# Substitutions in a minibinder designed against Ivy

The target is the putative inhibitor of vertebrate lysozyme (Ivy) from Candidatus Glomeribacter gigasporarum.

Target sequence: MKKLGRFLLFPLFISITYAAFTAEAVTFADLASQLSYRTAWRNLFKGEKHVPAWVRLARGKSSPYSSVLIAGKNYVSGEMCKPHHCGSHRFYGIFSEDQKQAWGLLVTIKNTVDAIQNPSRYATYRWFGKPDDSIKAHLMGQLRADPNWK

Starting minibinder: MLTPEERAREYIRALLRAARRSGGSPAAYLFAFISAGPGVILEELAKSENPEVREEARRQLESDESDEEAIRFLLRFVP

All structures and binding effects described here were computed, and it would take experiments to confirm them.

## Trial 1: G39S

The G39S variant was dropped, with far worse predicted binding than the starting design, the initial baseline. Gly39, in the binder's second helix, had formed a main-chain hydrogen bond with the backbone of target His84. With serine, the binder could not be placed reliably. Such a close backbone approach may leave no room for a side chain.

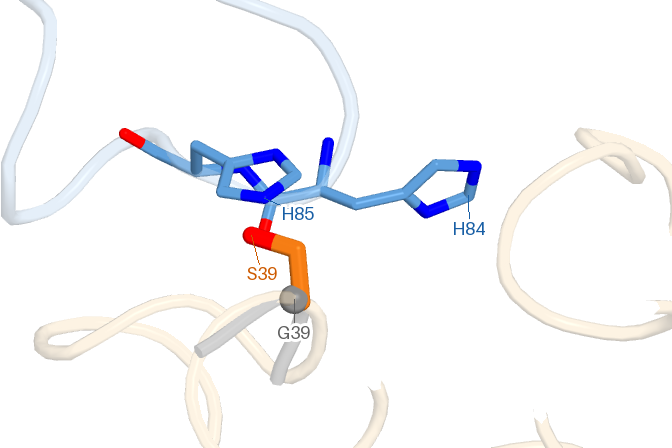
G39S laid onto the earlier design's pose near target His84 and His85, with the old side chain gray, the new one orange and target residues blue. Here and below, any dashes link polar atoms that lie close in one sampled model; a bond that most other predictions lack is treated as absent in the text.

## Trial 2: G39A + V40Q

Our calculations indicated that G39A + V40Q strongly disfavored complex formation. Neither Gly39's bond to target His84 nor Val40's contact with target Asn111 could be traced, because no dependable complex emerged. Even a methyl group may be too much at position 39, although the longer, polar glutamine could also have been responsible.

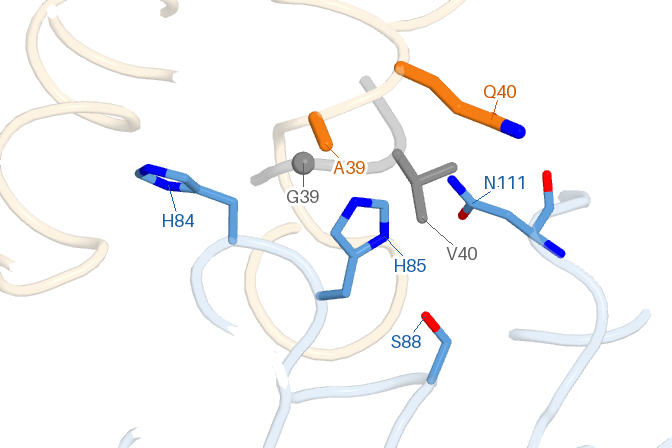
G39A + V40Q with target His84, His85, Ser88 and Asn111.

## Trial 3: L15F + Q60M + E65K

For L15F + Q60M + E65K, the predicted result was a loss relative to the baseline. Phe15, in the first helix, lay against target Ile116 as leucine had. Met60, in the third helix, kept its main-chain bond to target His84, and loop position 65 still only grazed that histidine. Binder Tyr11 even added contacts with target Asn111 and Thr112, so the contacts did not explain the loss.

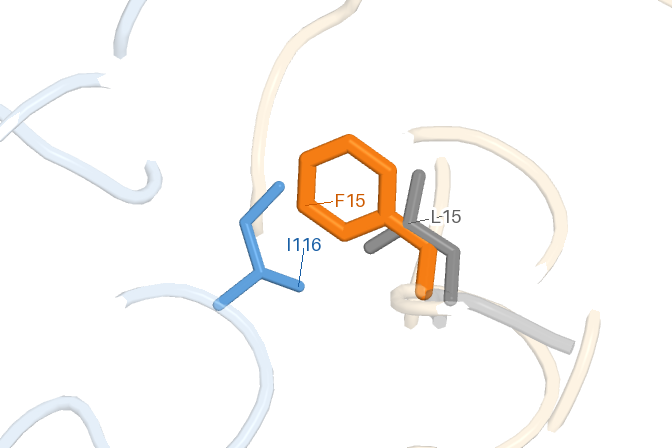
L15F beside target Ile116, with the old binder laid onto the new pose.

## Trial 4: G37Y + D64E

According to the prediction, G37Y + D64E made the binder better at holding the target, and the pair entered the baseline. Gly37, in the second helix, had only skimmed the target's His84 loop. Tyr37 hydrogen-bonded to the backbone of target Gly87 and rested against Gly87, Ser88 and Ile116. Loop position 64 had no lasting contact before or after.

The binder also resettled: its Tyr11 engaged target Asn111 and Thr112, and its Ala14 met Gln117, while its Ser63 lost a bond to His84. A ring bridging two target patches is the likeliest explanation for the gain, though tyrosine was not tested alone.

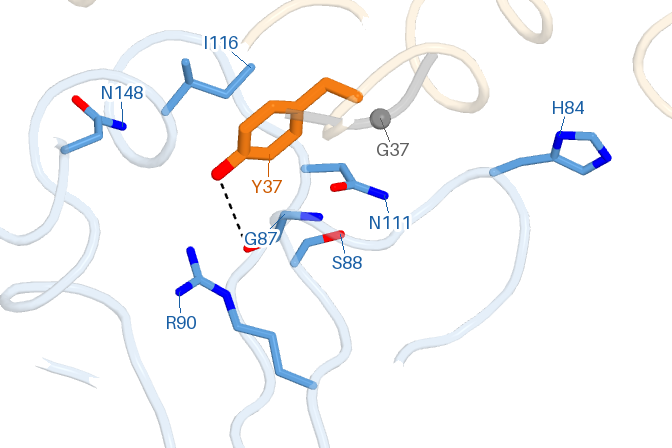
G37Y among target His84, Gly87, Ser88, Asn111 and Ile116.

## Trial 5: L15I + E43Y

The L15I + E43Y variant was discarded, as it was expected to bind far worse. Binder Leu15 had touched target Ile116, and Glu43, in the second helix, had hydrogen-bonded to target His85. The variant had no well-defined position on the target. Either the β-branched isoleucine or the exchange of a carboxylate for a bulky ring could have upset the fit.

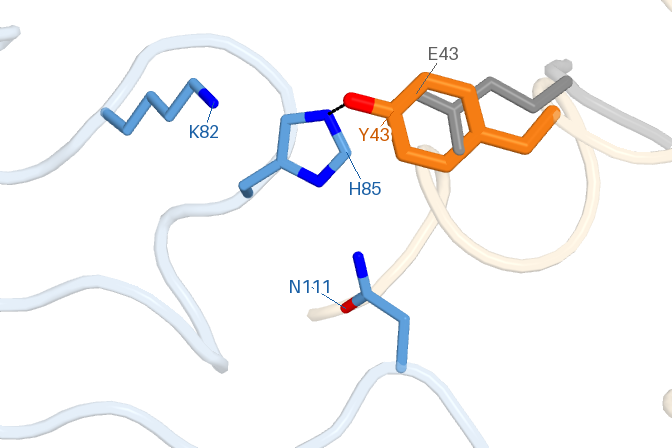
E43Y with target Lys82, His85 and Asn111.

## Trial 6: Y11P

The calculations indicated that Y11P heavily disfavored the complex. Tyr11, in the binder's first helix, had hydrogen-bonded to the backbone of target Asn111 and lain across Asn111, Thr112, Val113 and Ile116. With proline, no credible binding mode remained. It removed both ring and hydroxyl, and probably distorted the helix too.

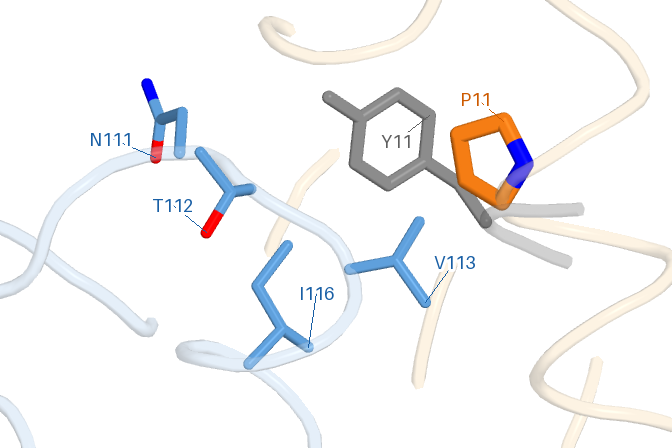
Y11P facing target Asn111, Thr112, Val113 and Ile116.

## Trial 7: V40I + L61W

With V40I + L61W, modelled binding fell below the baseline. Ile40 met target Asn111 as valine had, and Trp61, in the third helix, kept a main-chain bond to target His84 while adding contact with His84 and His85. Binder Ala14 and Arg21 gained interactions with target Gln117 and Lys150, respectively, but binder Glu43 lost its bond to His85. Extra bulk around the histidines may have outweighed the new contacts.

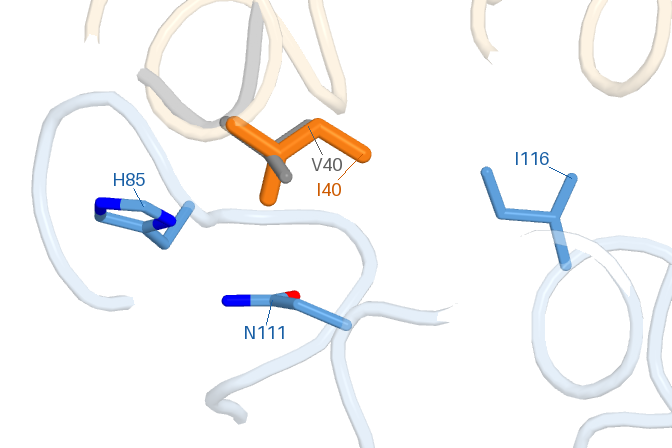
V40I near target His85, Asn111 and Ile116, with the old binder laid onto the new pose.

## Trial 8: Y11R

According to the prediction, Y11R made the binder much worse at holding the target. The tyrosine's hold on target Asn111 through Ile116 gave way to an uncertain placement of the whole binder. Arginine suits helices, so this result and the proline one together suggested that the tyrosine itself mattered. A flexible, charged chain is a poor replacement for a ring lying on valine and isoleucine.

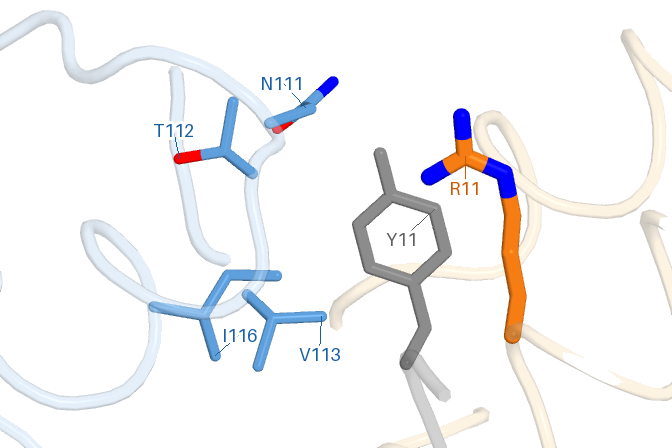
Y11R facing target Asn111, Thr112, Val113 and Ile116.

## Trial 9: S22A

The S22A variant was kept, with better predicted binding. Serine and alanine alike only brushed target Pro147 from the binder's first helix, but neighboring Arg21 now reached target Lys150. Alanine favors helices more than serine does, so it may have steadied this segment and helped position the arginine.

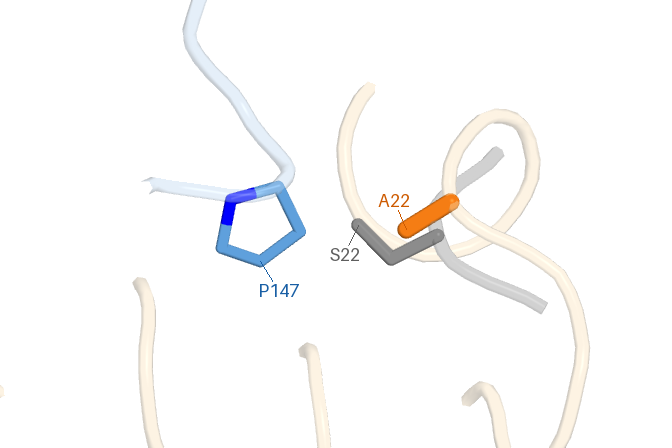
S22A beside target Pro147.

## Trial 10: Y29L

Our calculations indicated that Y29L disfavored complex formation. Tyr29, in the binder's second helix, had rested against target Pro147, whereas leucine made no persistent contact. Binder Arg21 also lost touch with target Lys150. Aromatic rings pair well with proline, and the shorter leucine presumably could not support this edge of the interface.

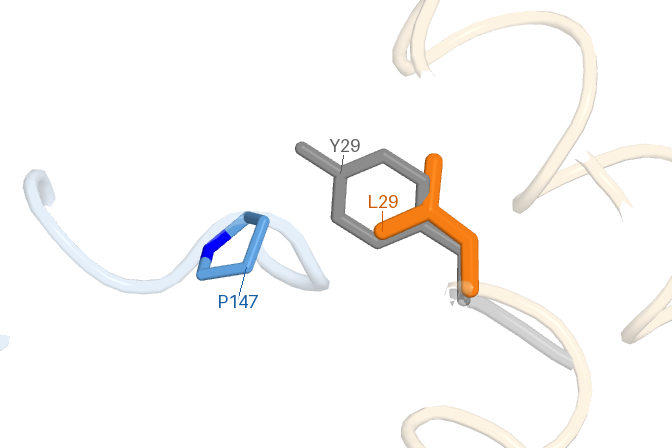
Y29L beside target Pro147.

## Trial 11: E43V

For E43V, the computed result was a large loss against the baseline. Binder Glu43 had hydrogen-bonded to target His85, and with valine the model found no convincing arrangement of the two chains. Valine is short, nonpolar and less comfortable in a helix. Together with the tyrosine variant, this pointed to a preference for a long, polar side chain.

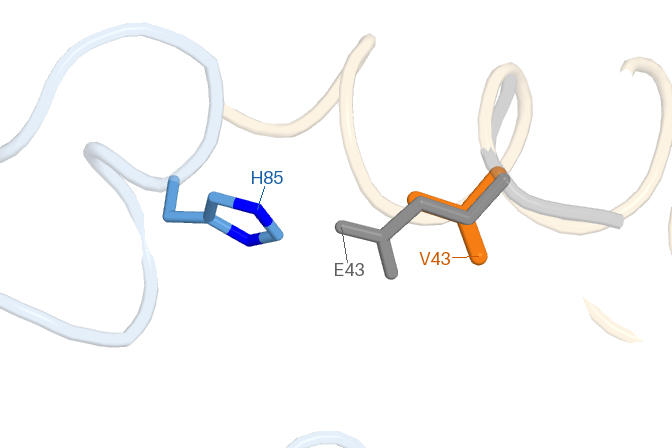
E43V laid onto the earlier design's pose near target His85.

## Trial 12: A14P + R17M + V40A

A14P + R17M + V40A was predicted to leave the binder far worse at holding the target. Binder Ala14 and Arg17 had both contacted target Gln117, and Val40 had contacted target Asn111. The variant could not be docked with any certainty. Proline in the middle of the first helix was the obvious suspect, but losing the guanidinium group or trimming the valine may have contributed.

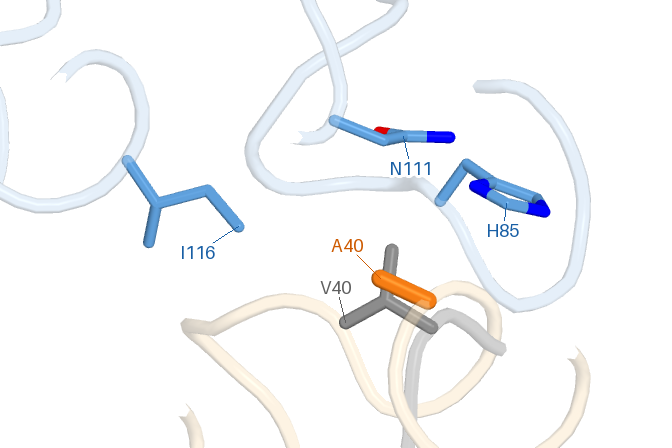
V40A with target His85, Asn111 and Ile116.

## Trial 13: P38A

The P38A variant was carried forward, with improved predicted binding. Pro38, in the second helix, had pressed against target His84, which alanine scarcely reached. In exchange, binder Ala36 met target Cys86, Gln60 recovered its main-chain bond to His84, and Arg21 contacted target Gln117. Removing the rigid ring may have let the neighboring backbone settle against the target loop.

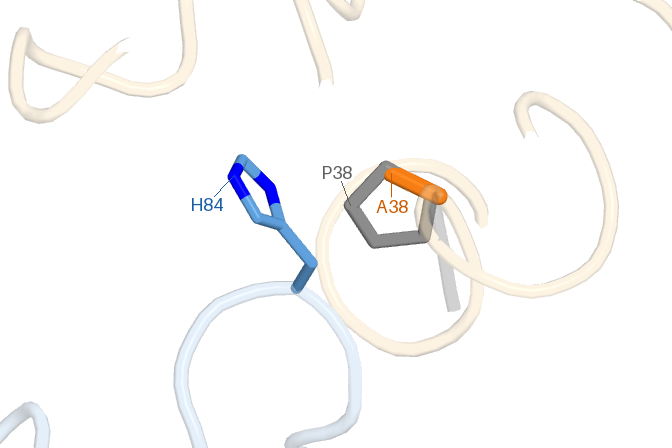
P38A beside target His84, with the old binder laid onto the new pose.

## Trial 14: S35A

The calculations indicated that S35A was roughly neutral, and it was not retained. Ser35, in the second helix, had bonded through its main chain to target Gly87 in the starting design, but by now it merely skirted target Lys61 and His84. Alanine kept only the faint His84 contact, while binder Glu10 picked up target Val113. The hydroxyl apparently contributed little.

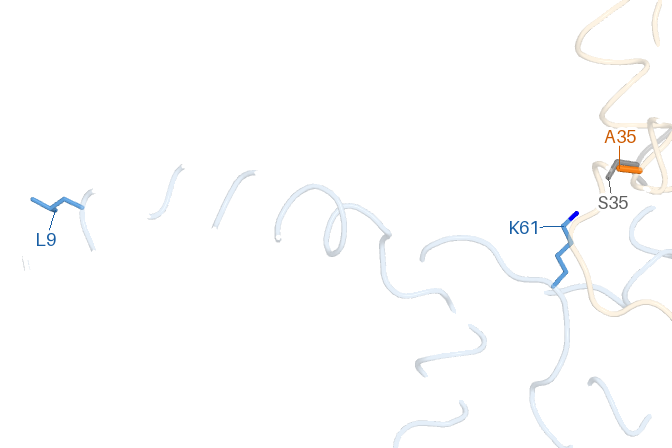
S35A with target Leu9 and Lys61.

## Trial 15: L15F + R21K + E43D

For L15F + R21K + E43D, predicted binding ended far below the baseline. Binder Arg21 had hydrogen-bonded to target Asn148 and the Gln117 backbone, and lain against Gln117 and Lys150; lysine sustained none of this. Phe15 lost target Ile116, and Asp43 came only marginally near target His85 and Asn111. The binder moved, pulling its Ala14 off Ile116 and its Arg17 off Gln117.

Charge was conserved, but lysine lacks arginine's branched array of donors, and aspartate has less reach than glutamate. The individual contributions could not be separated.

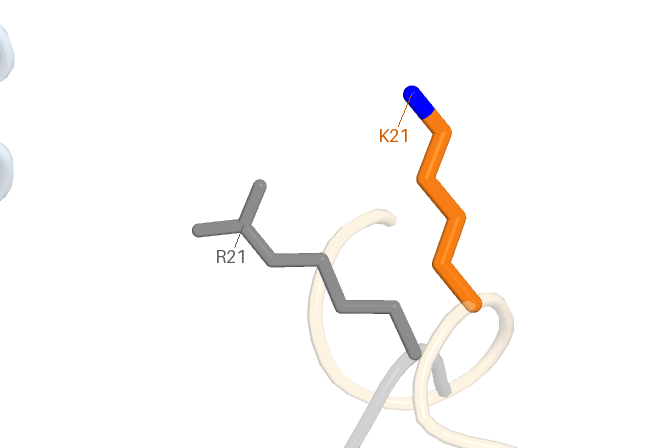
R21K, with the old binder laid onto the new pose and no target residue near enough to draw.

## Trial 16: S63D

According to the prediction, S63D made the binder neither better nor worse at holding the target, so the baseline stood. This loop position was again bonded to target His84 through its main chain, which aspartate supplied equally well. Binder Glu64 gained contact with target Pro83, while Glu43 lost its bond to His85. That bond alone therefore seemed unlikely to explain the sensitivity of position 43.

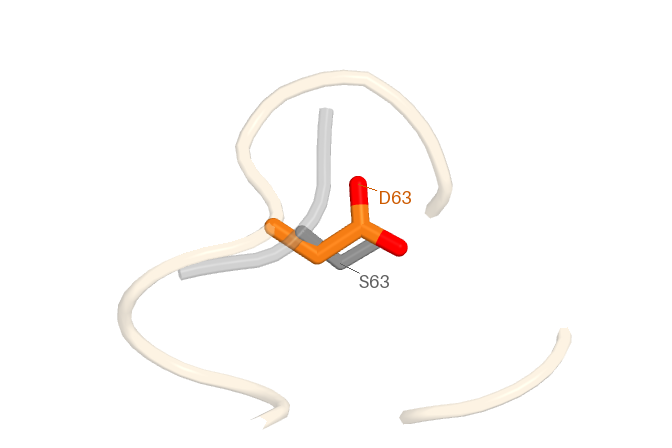
S63D, with no target residue near enough to draw.

## Trial 17: A38S + Q60N + S63D

The A38S + Q60N + S63D variant became the baseline, with better predicted binding. Ser38 formed a hydrogen bond to target His84, which alanine had hardly contacted. Asn60 and Asp63 preserved their main-chain bonds to that histidine, and binder Glu64 met target Pro83. Since S63D alone had been neutral, the small polar serine was a plausible source of the gain, although Asn60 or the combination could have mattered.

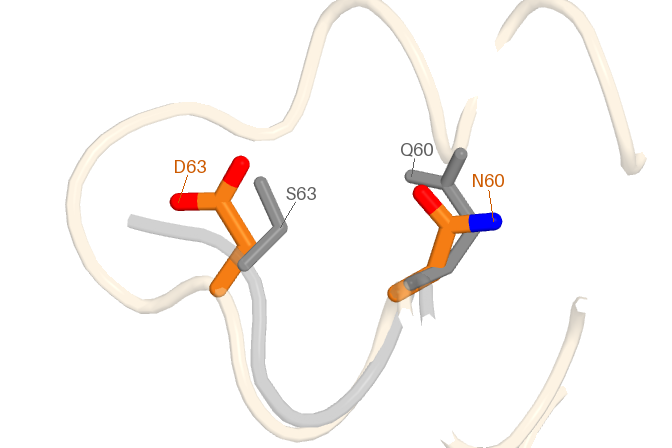
Q60N + S63D, with no target residue near enough to draw.

## Trial 18: A14T + S25P

Our calculations indicated that A14T + S25P disfavored the complex, and it was rejected. Binder Ala14 had sat against target Ile116, with a main-chain bond to Gln117; threonine touched Val113 instead. Binder Tyr11 lost its bond to target Asn111 and its contacts with Thr112 and Val113. Loop position 25 stayed clear of the target. The branched threonine probably displaced the tyrosine, though an indirect effect of proline remained possible.

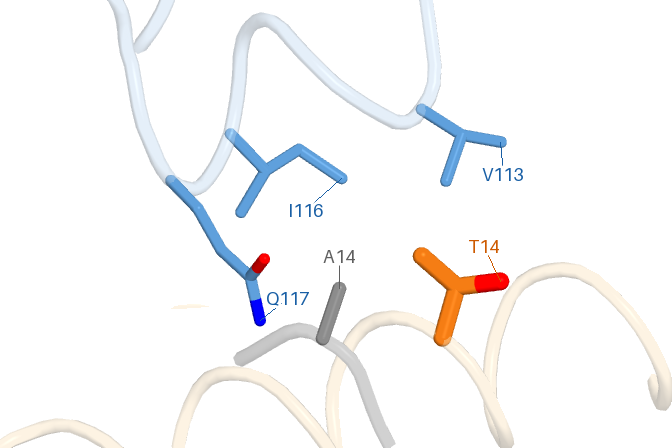
A14T with target Val113, Ile116 and Gln117.

## The final design

The best design came from trial 17. It differed from the start by S22A + G37Y + P38S + Q60N + S63D + D64E and was predicted to bind far better, with a confidently modelled interface.

Final sequence: MLTPEERAREYIRALLRAARRAGGSPAAYLFAFISAYSGVILEELAKSENPEVREEARRNLEDEESDEEAIRFLLRFVP

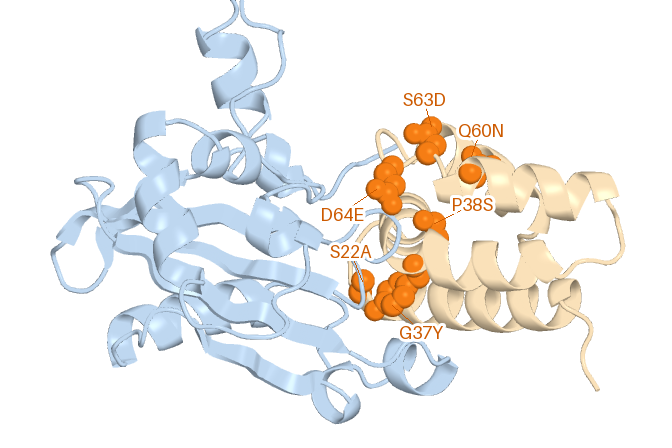
The final complex, with the target pale blue, the binder pale orange and side chains that differ from the start as orange spheres.

## What the predictions favor

At the target's His84–Gly87 loop, the predictions favored a close backbone fit with small side chains. Binder Ala36 and Gly39 paired with the loop's main chain, Ser38 bonded to His84, and positions 60 and 63 added bonds through their own backbones. Tyr37 bridged from this loop to target Ile116.

Along the target's Asn111–Gln117 stretch, the preferred binder offered tyrosine at 11, a small alanine at 14, leucine at 15 and valine at 40. Binder Arg17 and Arg21 supplied long hydrogen-bonding side chains for target Gln117, with Arg21 extending to Asn148 and Lys150. Nearby, binder Tyr29 and Phe33 set aromatic rings against target Pro147 and Asn148, and alanine was preferred to serine at 22.

The predictions argued against adding a side chain at binder position 39, replacing Tyr11 or Tyr29, and putting proline at 11, 14 or 38. Every replacement of Glu43 fared badly, even though its bond to target His85 did not feature in the final model. The preferences at 14, 15, 17, 21, 37 and 40, and for serine at 38, are less certain, because those residues were changed only alongside others.